# Fitting an antibody to the helical face of a transposase domain

A surface that mixes oily side chains with amides and charges poses a double problem: a binder must cover the hydrophobic parts while leaving each polar group either water or a partner. The target here, a transposase InsH N-terminal domain-containing protein from Cytophagales, presented such a surface to an antibody Fv.

Target sequence: MDPVVFFKLVLVGYLENITNDRRLLEHCAMRLDLLYFLGYELDEALPWHSTVSRTRQLYPATVFEQLFDRVFGLCVQQGLVAGL

Starting design: VH: DVQLQESGPSLVKPSQTLSLTCSVTGDSLSFDLWSWIRKFPGNRLEYMGYVFLLGVTNYNPSLKSRISITRDTSKNQYYLDLNSVTTEDTATYYCANLSRGYWGQGTLVTVSA VL: DIVLTQSPATLSVTPGNSVSLSCRASQSISNYLHWYQQKSHESPRLLIKAASTLASGIPSRFSGSGSGTDFTLSINSVETEDFGMYFCQQAYTLPLTFGGGTKLEIK

Modelled complex:
Amino acid sequence: MDPVVFFKLVLVGYLENITNDRRLLEHCAMRLDLLYFLGYELDEALPWHSTVSRTRQLYPATVFEQLFDRVFGLCVQQGLVAGL
Amino acid sequence: DVQLQESGPSLVKPSQTLSLTCSVTGDSLSFDLWSWIRKFPGNRLEYMGYVFLLGVTNYNPSLKSRISITRDTSKNQYYLDLNSVTTEDTATYYCANLSRGYWGQGTLVTVSA
Amino acid sequence: DIVLTQSPATLSVTPGNSVSLSCRASQSISNYLHWYQQKSHESPRLLIKAASTLASGIPSRFSGSGSGTDFTLSINSVETEDFGMYFCQQAYTLPLTFGGGTKLEIK
């Protein structure tokens, strides 16, 4: 699976609190802004949830934790997330 | 097709900094892990670290404060700096995208006085 | 660090025969194991990802099996271009680690 698409999907799931790959893909398919972000045309099929799941297995869990911590830190730094 | 190419000096003196460049063609550095791996005499492979988006890095603890990996997406390049080298750092150095199985051809770096 | 132990260190085979290469992890790594081939004077080539998934462009005579701690790379009907070094690599925890390799050579 294309890593650009994969990590963009992972980020959408993190930012929108969607932990299920099937729900995540269904959600993205209904959102024109997310299709544009992912680089998909309206008539293009998103990856299967099993393809996303297998792609996750190429990366240690720490990779995702580091990414999420960095994204959260940037959001706090820019005032997008007011404290707790 | 994606190609990775290492460049830099083949000979470095002890205590100096080893600096290498990986040039990537056929794909963007965006949104994946871009790694440095080295192969010692005797065929032992060692993961050195990676650079990722948003300034995220990971370094092998065996290299801790000696290693820095950076990137320049405008040049589609990423870099290795290994400080305070010794003769034990003599190895073939590879840049690699391990998730997709892309490797450079490797460059032998010898550390000697 | 997760230690990957490959065996045998050297495997001699006549072309046309089948072989199996072993990789054993010091702790469970689920299926987070990859197999690479490296021929003399070449860079490593990804063969198998996630223990059993054939990488793009790799001949079907290569296959991978196992999970947890015990993993096997199988080559059905070895061809002359298959001789070289084979490495396993775990992607379960950081730092990423490699096995010591198995040399596949002509008998």
């Amino acid at each position: 699976m294309d890593p650009v698409v994969f990590f963009k999907l992972v980020l959408v799931g993190y930012l929108e609190n969607i932990t299920n790959d099937r729900r995540l893909l269904e959600h993205c398919a209904m959102r024109l802004d997310l299709l544009y972000f992912l680089g998909y045309e309206l008539d293009e099929a998103l990856p299967w949830h099993s393809t996303v799941s297998r792609t996750r297995q190429l990366y240690p869990a720490t990779v995702f934790e580091q990414l999420f911590d960095r994204v959260f830190g940037l959001c706090v730094q820019q005032g997008l997330v007011a404290g707790l | 097709d994606v190609q990775l190419q290492e460049s830099g000096p083949s000979l470095v003196k002890p205590s100096q900094t080893l600096s290498l460049t990986c040039s990537v063609t056929g794909d963007s550095l965006s949104f994946d892990l871009w790694s440095w791996i080295r192969k010692f005499p005797g065929n032992r492979l060692e993961y050195m670290g990676y650079v990722f988006l948003l300034g995220v890095t990971n370094y092998n603890p065996s290299l801790k404060s000696r290693i820095s990996i950076t990137r320049d997406t405008s040049k589609n390049q990423y870099y290795l700096d290994l400080n305070s080298v010794t003769t034990e750092d003599t190895a073939t150095y590879y840049c690699a995208n391990l998730s997709r199985g892309y490797w450079g051809q490797g460059t032998l770096v010898t550390v000697s006085a | 660090d997760i230690v990957l132990t490959q065996s045998p260190a050297t495997l001699s085979v006549t072309p046309g025969n089948s072989v199996s290469l072993s990789c054993r992890a010091s702790q469970s790594i689920s299926n987070y194991l990859h197999w690479y081939q490296q021929k003399s004077h070449e860079s490593p080539r990804l063969l198998i990802k996630a223990a059993s998934t054939l990488a793009s462009g790799i001949p079907s005579r290569f296959s991978g099996s196992g999970s947890g701690t015990d993993f096997t790379l199988s080559i059905n009907s070895v061809e002359t271009e298959d001789f070289g070094m084979y490495f396993c690599q775990q992607a379960y925890t950081l730092p990423l680690t490699f096995g010591g390799g198995t040399k596949l050579e002509i008998k």

All structures and effects were computed, not measured, with each outcome resting on how a structure prediction model rated the interface. Numbering runs sequentially along each chain, and antibody residues are marked heavy or light. Each round was built on and compared with the working design, the best one up to that point.

## Round 1: heavy Y50W and light Y32E

Heavy Tyr50 lay against target Val63 and hydrogen-bonded to Gln66, while light Tyr32 rested on target Gln57. With tryptophan and glutamate in their places, the modelled interface deteriorated sharply. The antibody could not be placed reliably, and either the added bulk or the new charge may have been responsible.

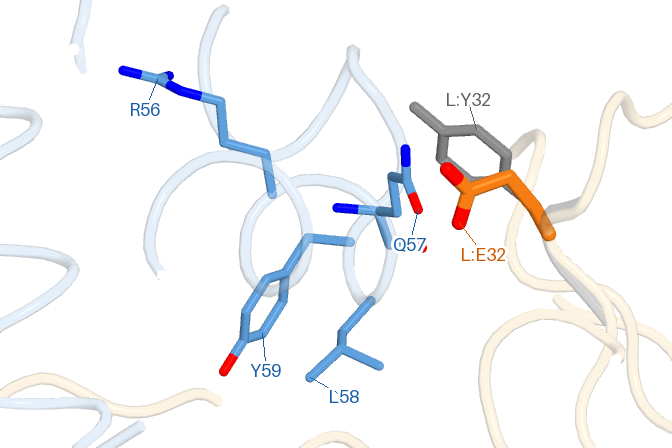
Light Y32E overlaid on the earlier pose, with the old side chain gray, the new one orange, and target Arg56, Gln57, Leu58 and Tyr59 blue. In every panel, a dashed line is a polar contact in that particular model; the discussion ignores those that don't recur across predictions.

## Round 2: heavy L54S and heavy R100V

Heavy Leu54 touched target Arg70 and Leu74, and its backbone hydrogen-bonded to that arginine. Heavy Arg100 met target Pro3. Shortening both side chains brought a large deterioration in the modelled interface. No dependable pose emerged to show which edit did the harm.

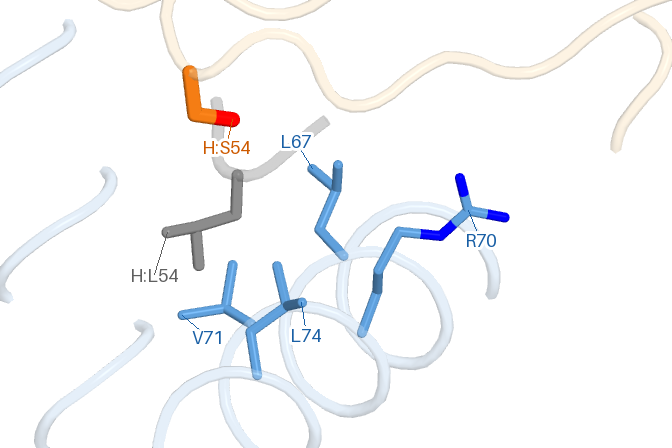
Heavy L54S beside target Leu67, Arg70, Val71 and Leu74.

## Round 3: heavy F31D

Aspartate replaced heavy Phe31, whose ring had leaned on target Val4 and Lys8. The modelled interface deteriorated greatly, leaving the pose uncertain. A carboxylate is costly to strip of water and probably suited this largely hydrophobic spot poorly, despite the nearby lysine.

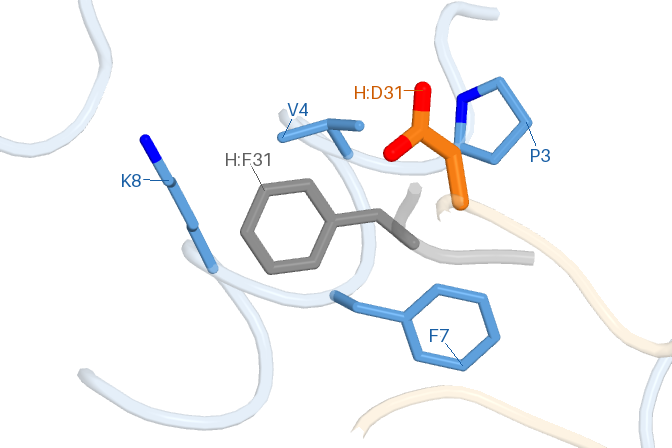
Heavy F31D with target Pro3, Val4, Phe7 and Lys8.

## Round 4: heavy F52L and heavy V56N

Heavy Phe52 sat among target Phe7, Val63 and Leu67, and heavy Val56 lay along target Gln66 and Arg70. Leucine and asparagine made the modelled interface far worse. New contacts could not be assigned, but losing the ring or making its neighbor polar could each have loosened the packing.

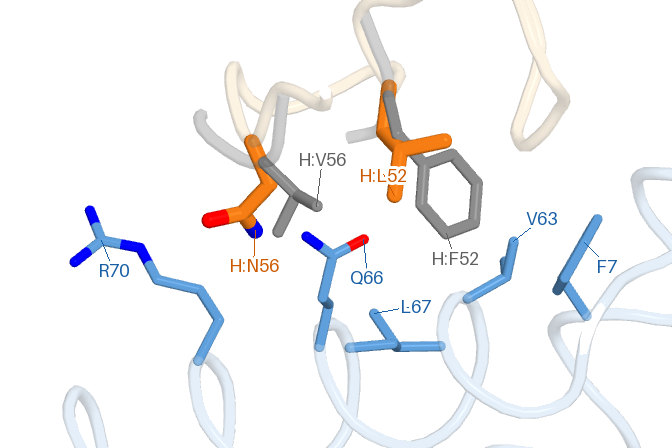
Heavy F52L and V56N overlaid on the earlier pose, with target Phe7, Val63, Gln66, Leu67 and Arg70.

## Round 5: heavy L54E and light Y32S

Heavy Leu54, beside target Arg70 and Leu74, became glutamate, and light Tyr32, against target Gln57, became serine. The modelled interface improved, and both edits entered the working design.

Heavy Glu54 formed a salt bridge with target Arg70, while light Ser32 hydrogen-bonded to both the backbone and side chain of target Gln57. Elsewhere, heavy Leu53 reached target Arg70, light Leu96 reached target Pro60, and heavy Phe31 lost target Lys8. Each edit gave a polar group a complementary partner, so either could have supplied the gain.

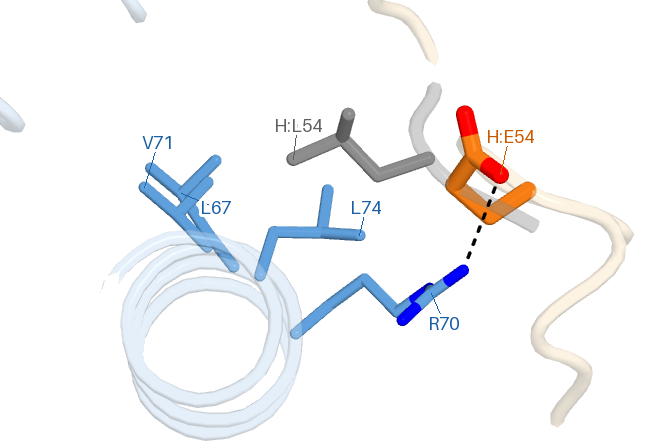
Heavy L54E beside target Leu67, Arg70, Val71 and Leu74.

## Round 6: heavy Y50F and heavy R100Y

Phenylalanine removed the hydroxyl of heavy Tyr50, which touched target Val63 and bonded to Gln66. Tyrosine replaced heavy Arg100 at target Pro3. A steep deterioration of the modelled interface followed, with no trustworthy pose. The missing hydrogen bond was a plausible cause, though the second edit could not be excluded.

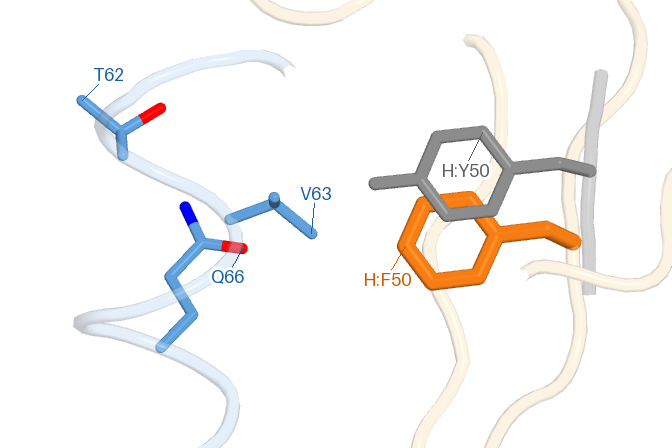
Heavy Y50F with target Thr62, Val63 and Gln66.

## Round 7: heavy R100E

This edit reversed the charge of heavy Arg100, next to target Pro3. The modelled interface improved, and the edit was kept. Glutamate touched the same proline, so the contacts did not explain the gain; a better electrostatic match over longer distances was one possibility.

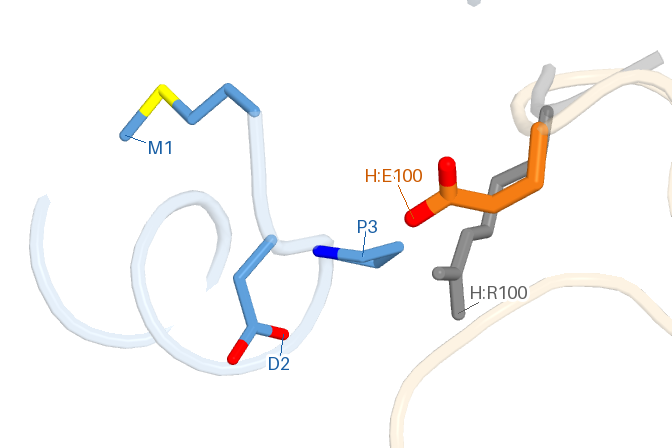
Heavy R100E near target Met1, Asp2 and Pro3.

## Round 8: light S32Y and light T53E

Light Ser32, hydrogen-bonded to target Gln57, reverted to tyrosine, and light Thr53, which only grazed target Arg54, became glutamate. The modelled interface deteriorated.

Light Glu53 made a salt bridge with target Arg54, and light Asn31 gained a hydrogen bond to target Gln57, but light Tyr32 merely rested against that glutamine. Losing the serine's bonds may have outweighed the additions. A new salt bridge did not guarantee a better design.

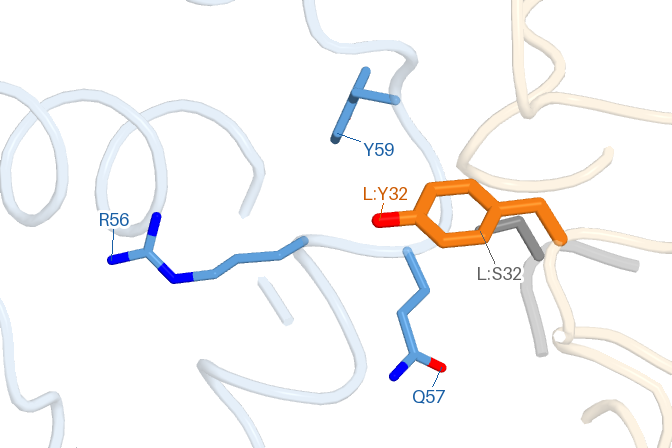
Light S32Y with target Arg56, Gln57 and Tyr59.

## Round 9: heavy Y50Q

Glutamine replaced heavy Tyr50, the partner of target Val63 and Gln66. On its own, this edit made the modelled interface deteriorate severely, and the pose was unresolved. Glutamine can hydrogen-bond, but it probably could not replace a rigid ring that both covered the valine and positioned a hydroxyl.

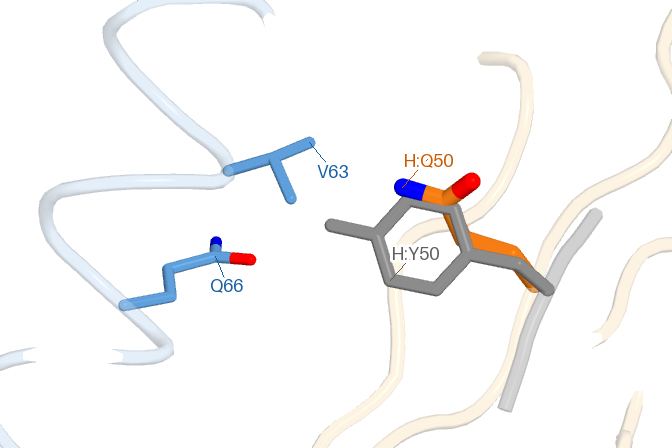
Heavy Y50Q beside target Val63 and Gln66.

## Round 10: heavy Y50N and light A91I

Heavy Tyr50, at target Val63 and Gln66, became asparagine, while light Ala91, touching target Leu58, grew to isoleucine. The modelled interface deteriorated by a wide margin.

Light Ile91 still met target Leu58, but heavy Asn50 had no lasting contact. Target Gln66 gained contact with heavy Phe52 and traded its bond to the heavy Thr57 backbone for one to heavy Asn58. Target Gln57 lost contact with light Asn31 and its side-chain bond to light Ser32. With both regions disturbed, either edit may have contributed.

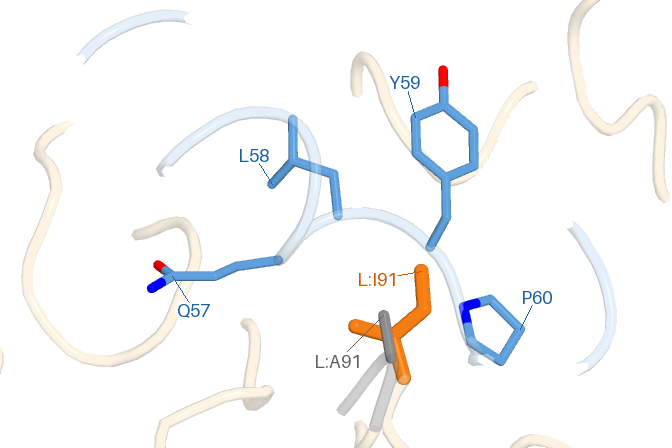
Light A91I with target Gln57, Leu58, Tyr59 and Pro60.

## Round 11: heavy L33S

Heavy Leu33, nestled against target Tyr59 and Val63, was changed to serine. The result was a much poorer modelled interface, without a reliable placement. A small polar side chain probably left this hydrophobic space unfilled.

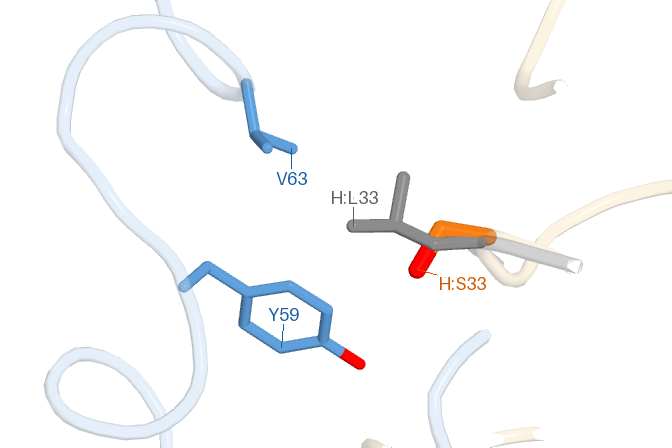
Heavy L33S overlaid on the earlier pose, with target Tyr59 and Val63.

## Round 12: heavy F31V and light T53W

Valine replaced heavy Phe31, which touched target Val4, and tryptophan replaced light Thr53, at the fringe of target Arg54. Together they improved the modelled interface and were carried forward.

Heavy Val31 now met target Phe7, light Trp53 lay against target Arg54, and heavy Phe52 added contact with target Gln66. Valine kept its position hydrophobic, unlike the earlier aspartate, and an indole offers arginine a broad face to rest on. Both were plausible benefits, but neither was tested alone.

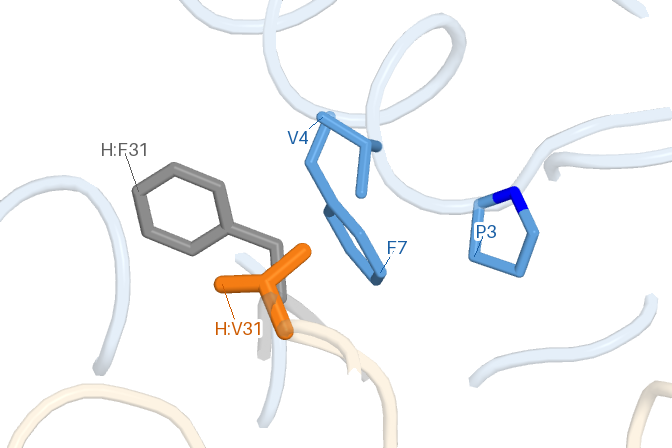
Heavy F31V with target Pro3, Val4 and Phe7.

## Round 13: heavy S99L

Heavy Ser99 touched target Leu58 and Tyr59 and hydrogen-bonded to the latter. With leucine there, the modelled interface deteriorated drastically. No credible pose remained; leucine lacks the hydroxyl and was probably too large for the space.

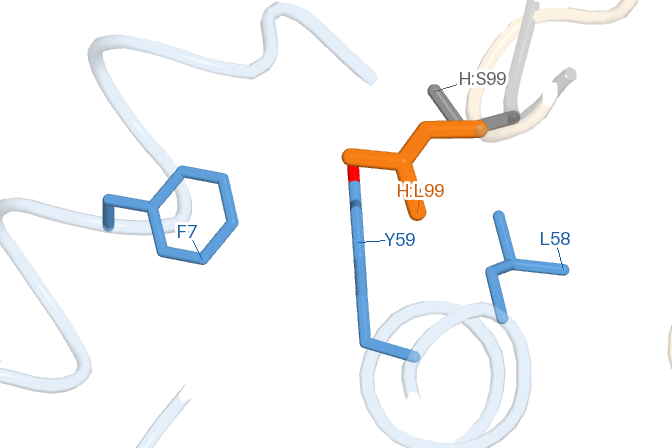
Heavy S99L overlaid on the earlier pose, with target Phe7, Leu58 and Tyr59.

## Round 14: light Y92S

Light Tyr92, only brushing target Pro60 and Ala61, became serine. The modelled interface was essentially unchanged, and the working design kept tyrosine. Serine was equally peripheral, suggesting that the ring contributed little.

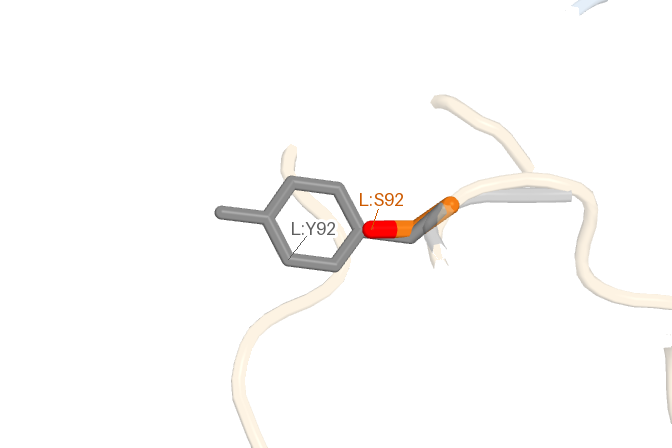
Light Y92S, with no target residue near enough to be drawn.

## Round 15: heavy Y50S and light Y92I

Serine replaced heavy Tyr50 at target Val63 and Gln66, and isoleucine replaced light Tyr92 on the outskirts of target Pro60 and Ala61. The modelled interface deteriorated.

Heavy Ser50 found no stable partner, and target Gln66 again switched from heavy Thr57 to heavy Asn58. Packing was also lost between heavy Leu53 and target Leu67, and between heavy Glu54 and target Arg70. Since light position 92 had tolerated serine, the heavy edit was the likelier cause.

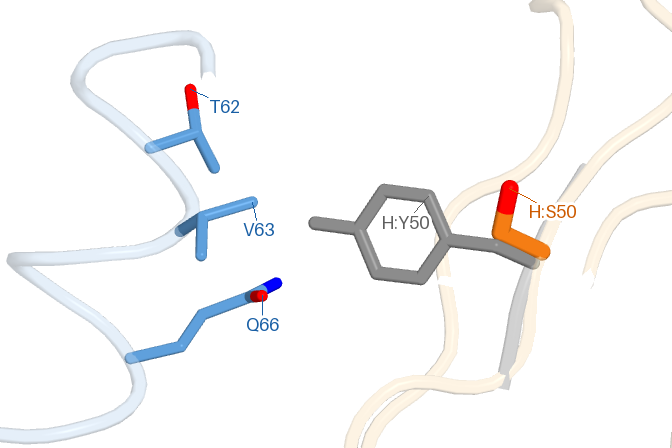
Heavy Y50S with target Thr62, Val63 and Gln66.

## Round 16: heavy F52L and light S52A

Heavy Phe52, contacting target Phe7, Val63, Gln66 and Leu67, became leucine. Light Ser52, scarcely reaching target Arg54, became alanine. The modelled interface deteriorated greatly, and the pose became uncertain. This echoed round 4 and pointed toward the lost ring, although heavy F52L was never isolated.

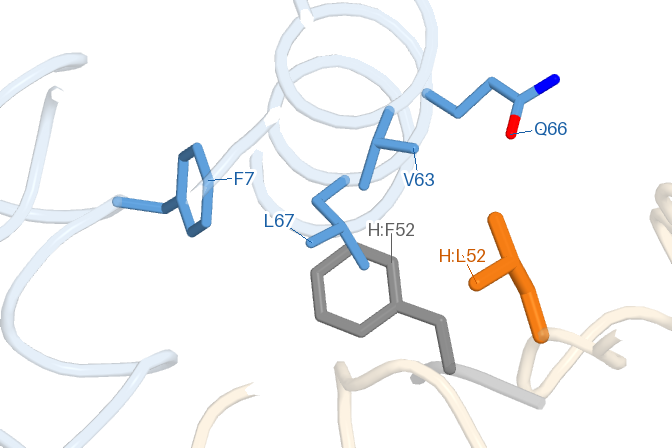
Heavy F52L among target Phe7, Val63, Gln66 and Leu67.

## Round 17: light S32D

Aspartate replaced light Ser32, which at this stage hydrogen-bonded to the backbone of target Gln57. The modelled interface suffered a large deterioration, with no dependable pose. Serine can donate a hydrogen bond and charged aspartate cannot, which would matter if the partner was the backbone carbonyl.

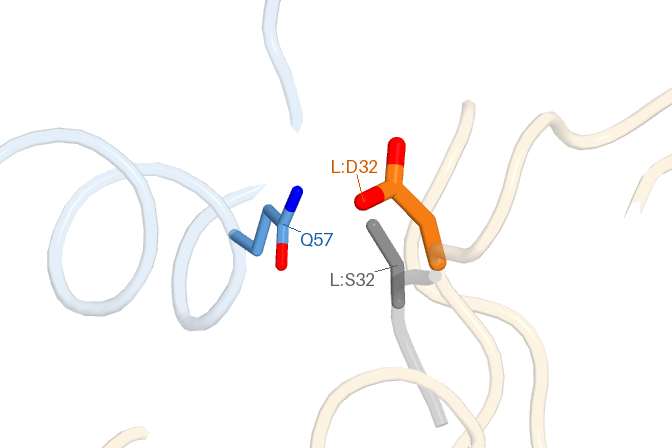
Light S32D beside target Gln57.

## Round 18: heavy D32S and heavy Y50D

Heavy Asp32, which touched target Pro3 and hydrogen-bonded to Tyr59, became serine. Heavy Tyr50, at target Val63 and Gln66, became aspartate. The modelled interface deteriorated sharply.

Heavy Ser32 retained only target Pro3, heavy Asp50 made no persistent contact, and heavy Phe52 lost target Leu67. Target Gln66 once more exchanged heavy Thr57 for heavy Asn58. Each edit removed a hydrogen bond and some packing, so both may have hurt.

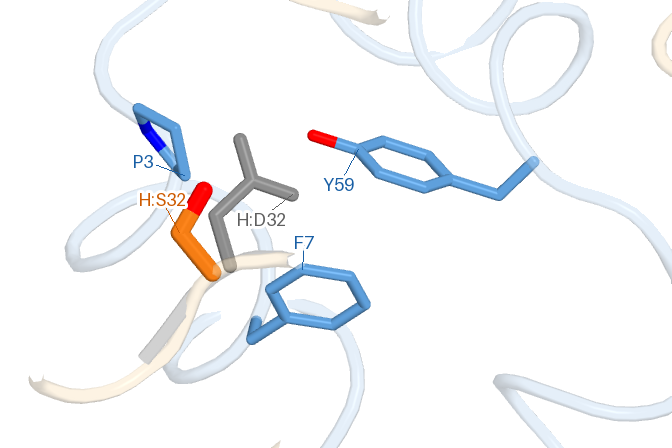
Heavy D32S with target Pro3, Phe7 and Tyr59.

## The final design

The best design came from round 12 and carried heavy F31V, L54E and R100E with light Y32S and T53W. Its modelled interface was far better than the starting one, though predicted with only moderate confidence.

Final sequence: VH: DVQLQESGPSLVKPSQTLSLTCSVTGDSLSVDLWSWIRKFPGNRLEYMGYVFLEGVTNYNPSLKSRISITRDTSKNQYYLDLNSVTTEDTATYYCANLSEGYWGQGTLVTVSA VL: DIVLTQSPATLSVTPGNSVSLSCRASQSISNSLHWYQQKSHESPRLLIKAASWLASGIPSRFSGSGSGTDFTLSINSVETEDFGMYFCQQAYTLPLTFGGGTKLEIK

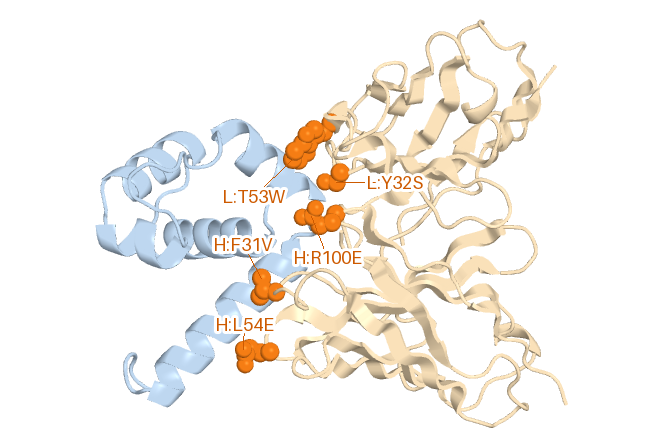
The whole final complex, with the target pale blue, the antibody pale orange, and side chains that differ from the start as orange spheres.

## What this target wants from a binder

The predictions favored a hydrophobic center over target Phe7, Tyr59, Val63 and Leu67, supplied by heavy Leu33, Tyr50 and Phe52, with a nonpolar residue at heavy position 31. Around it they favored well-placed hydrogen bonds: heavy Tyr50 and the heavy Thr57 backbone to target Gln66, heavy Asp32 and Ser99 to target Tyr59, and light Ser32 to target Gln57.

At the rim, the preferred design set heavy Glu54 against target Arg70, light Trp53 against target Arg54, and heavy Glu100 beside target Pro3. Of the retained edits, only heavy R100E showed its predicted benefit alone.

The predictions argued against aspartate at heavy 31 or light 32, a small polar residue at heavy 33, and hydrophobic bulk at heavy 99. Every variant that replaced heavy Tyr50 or Phe52 also fared worse, although most carried a second edit. Overall, they favored preserving the aromatic center and tuning the chemistry at its edges.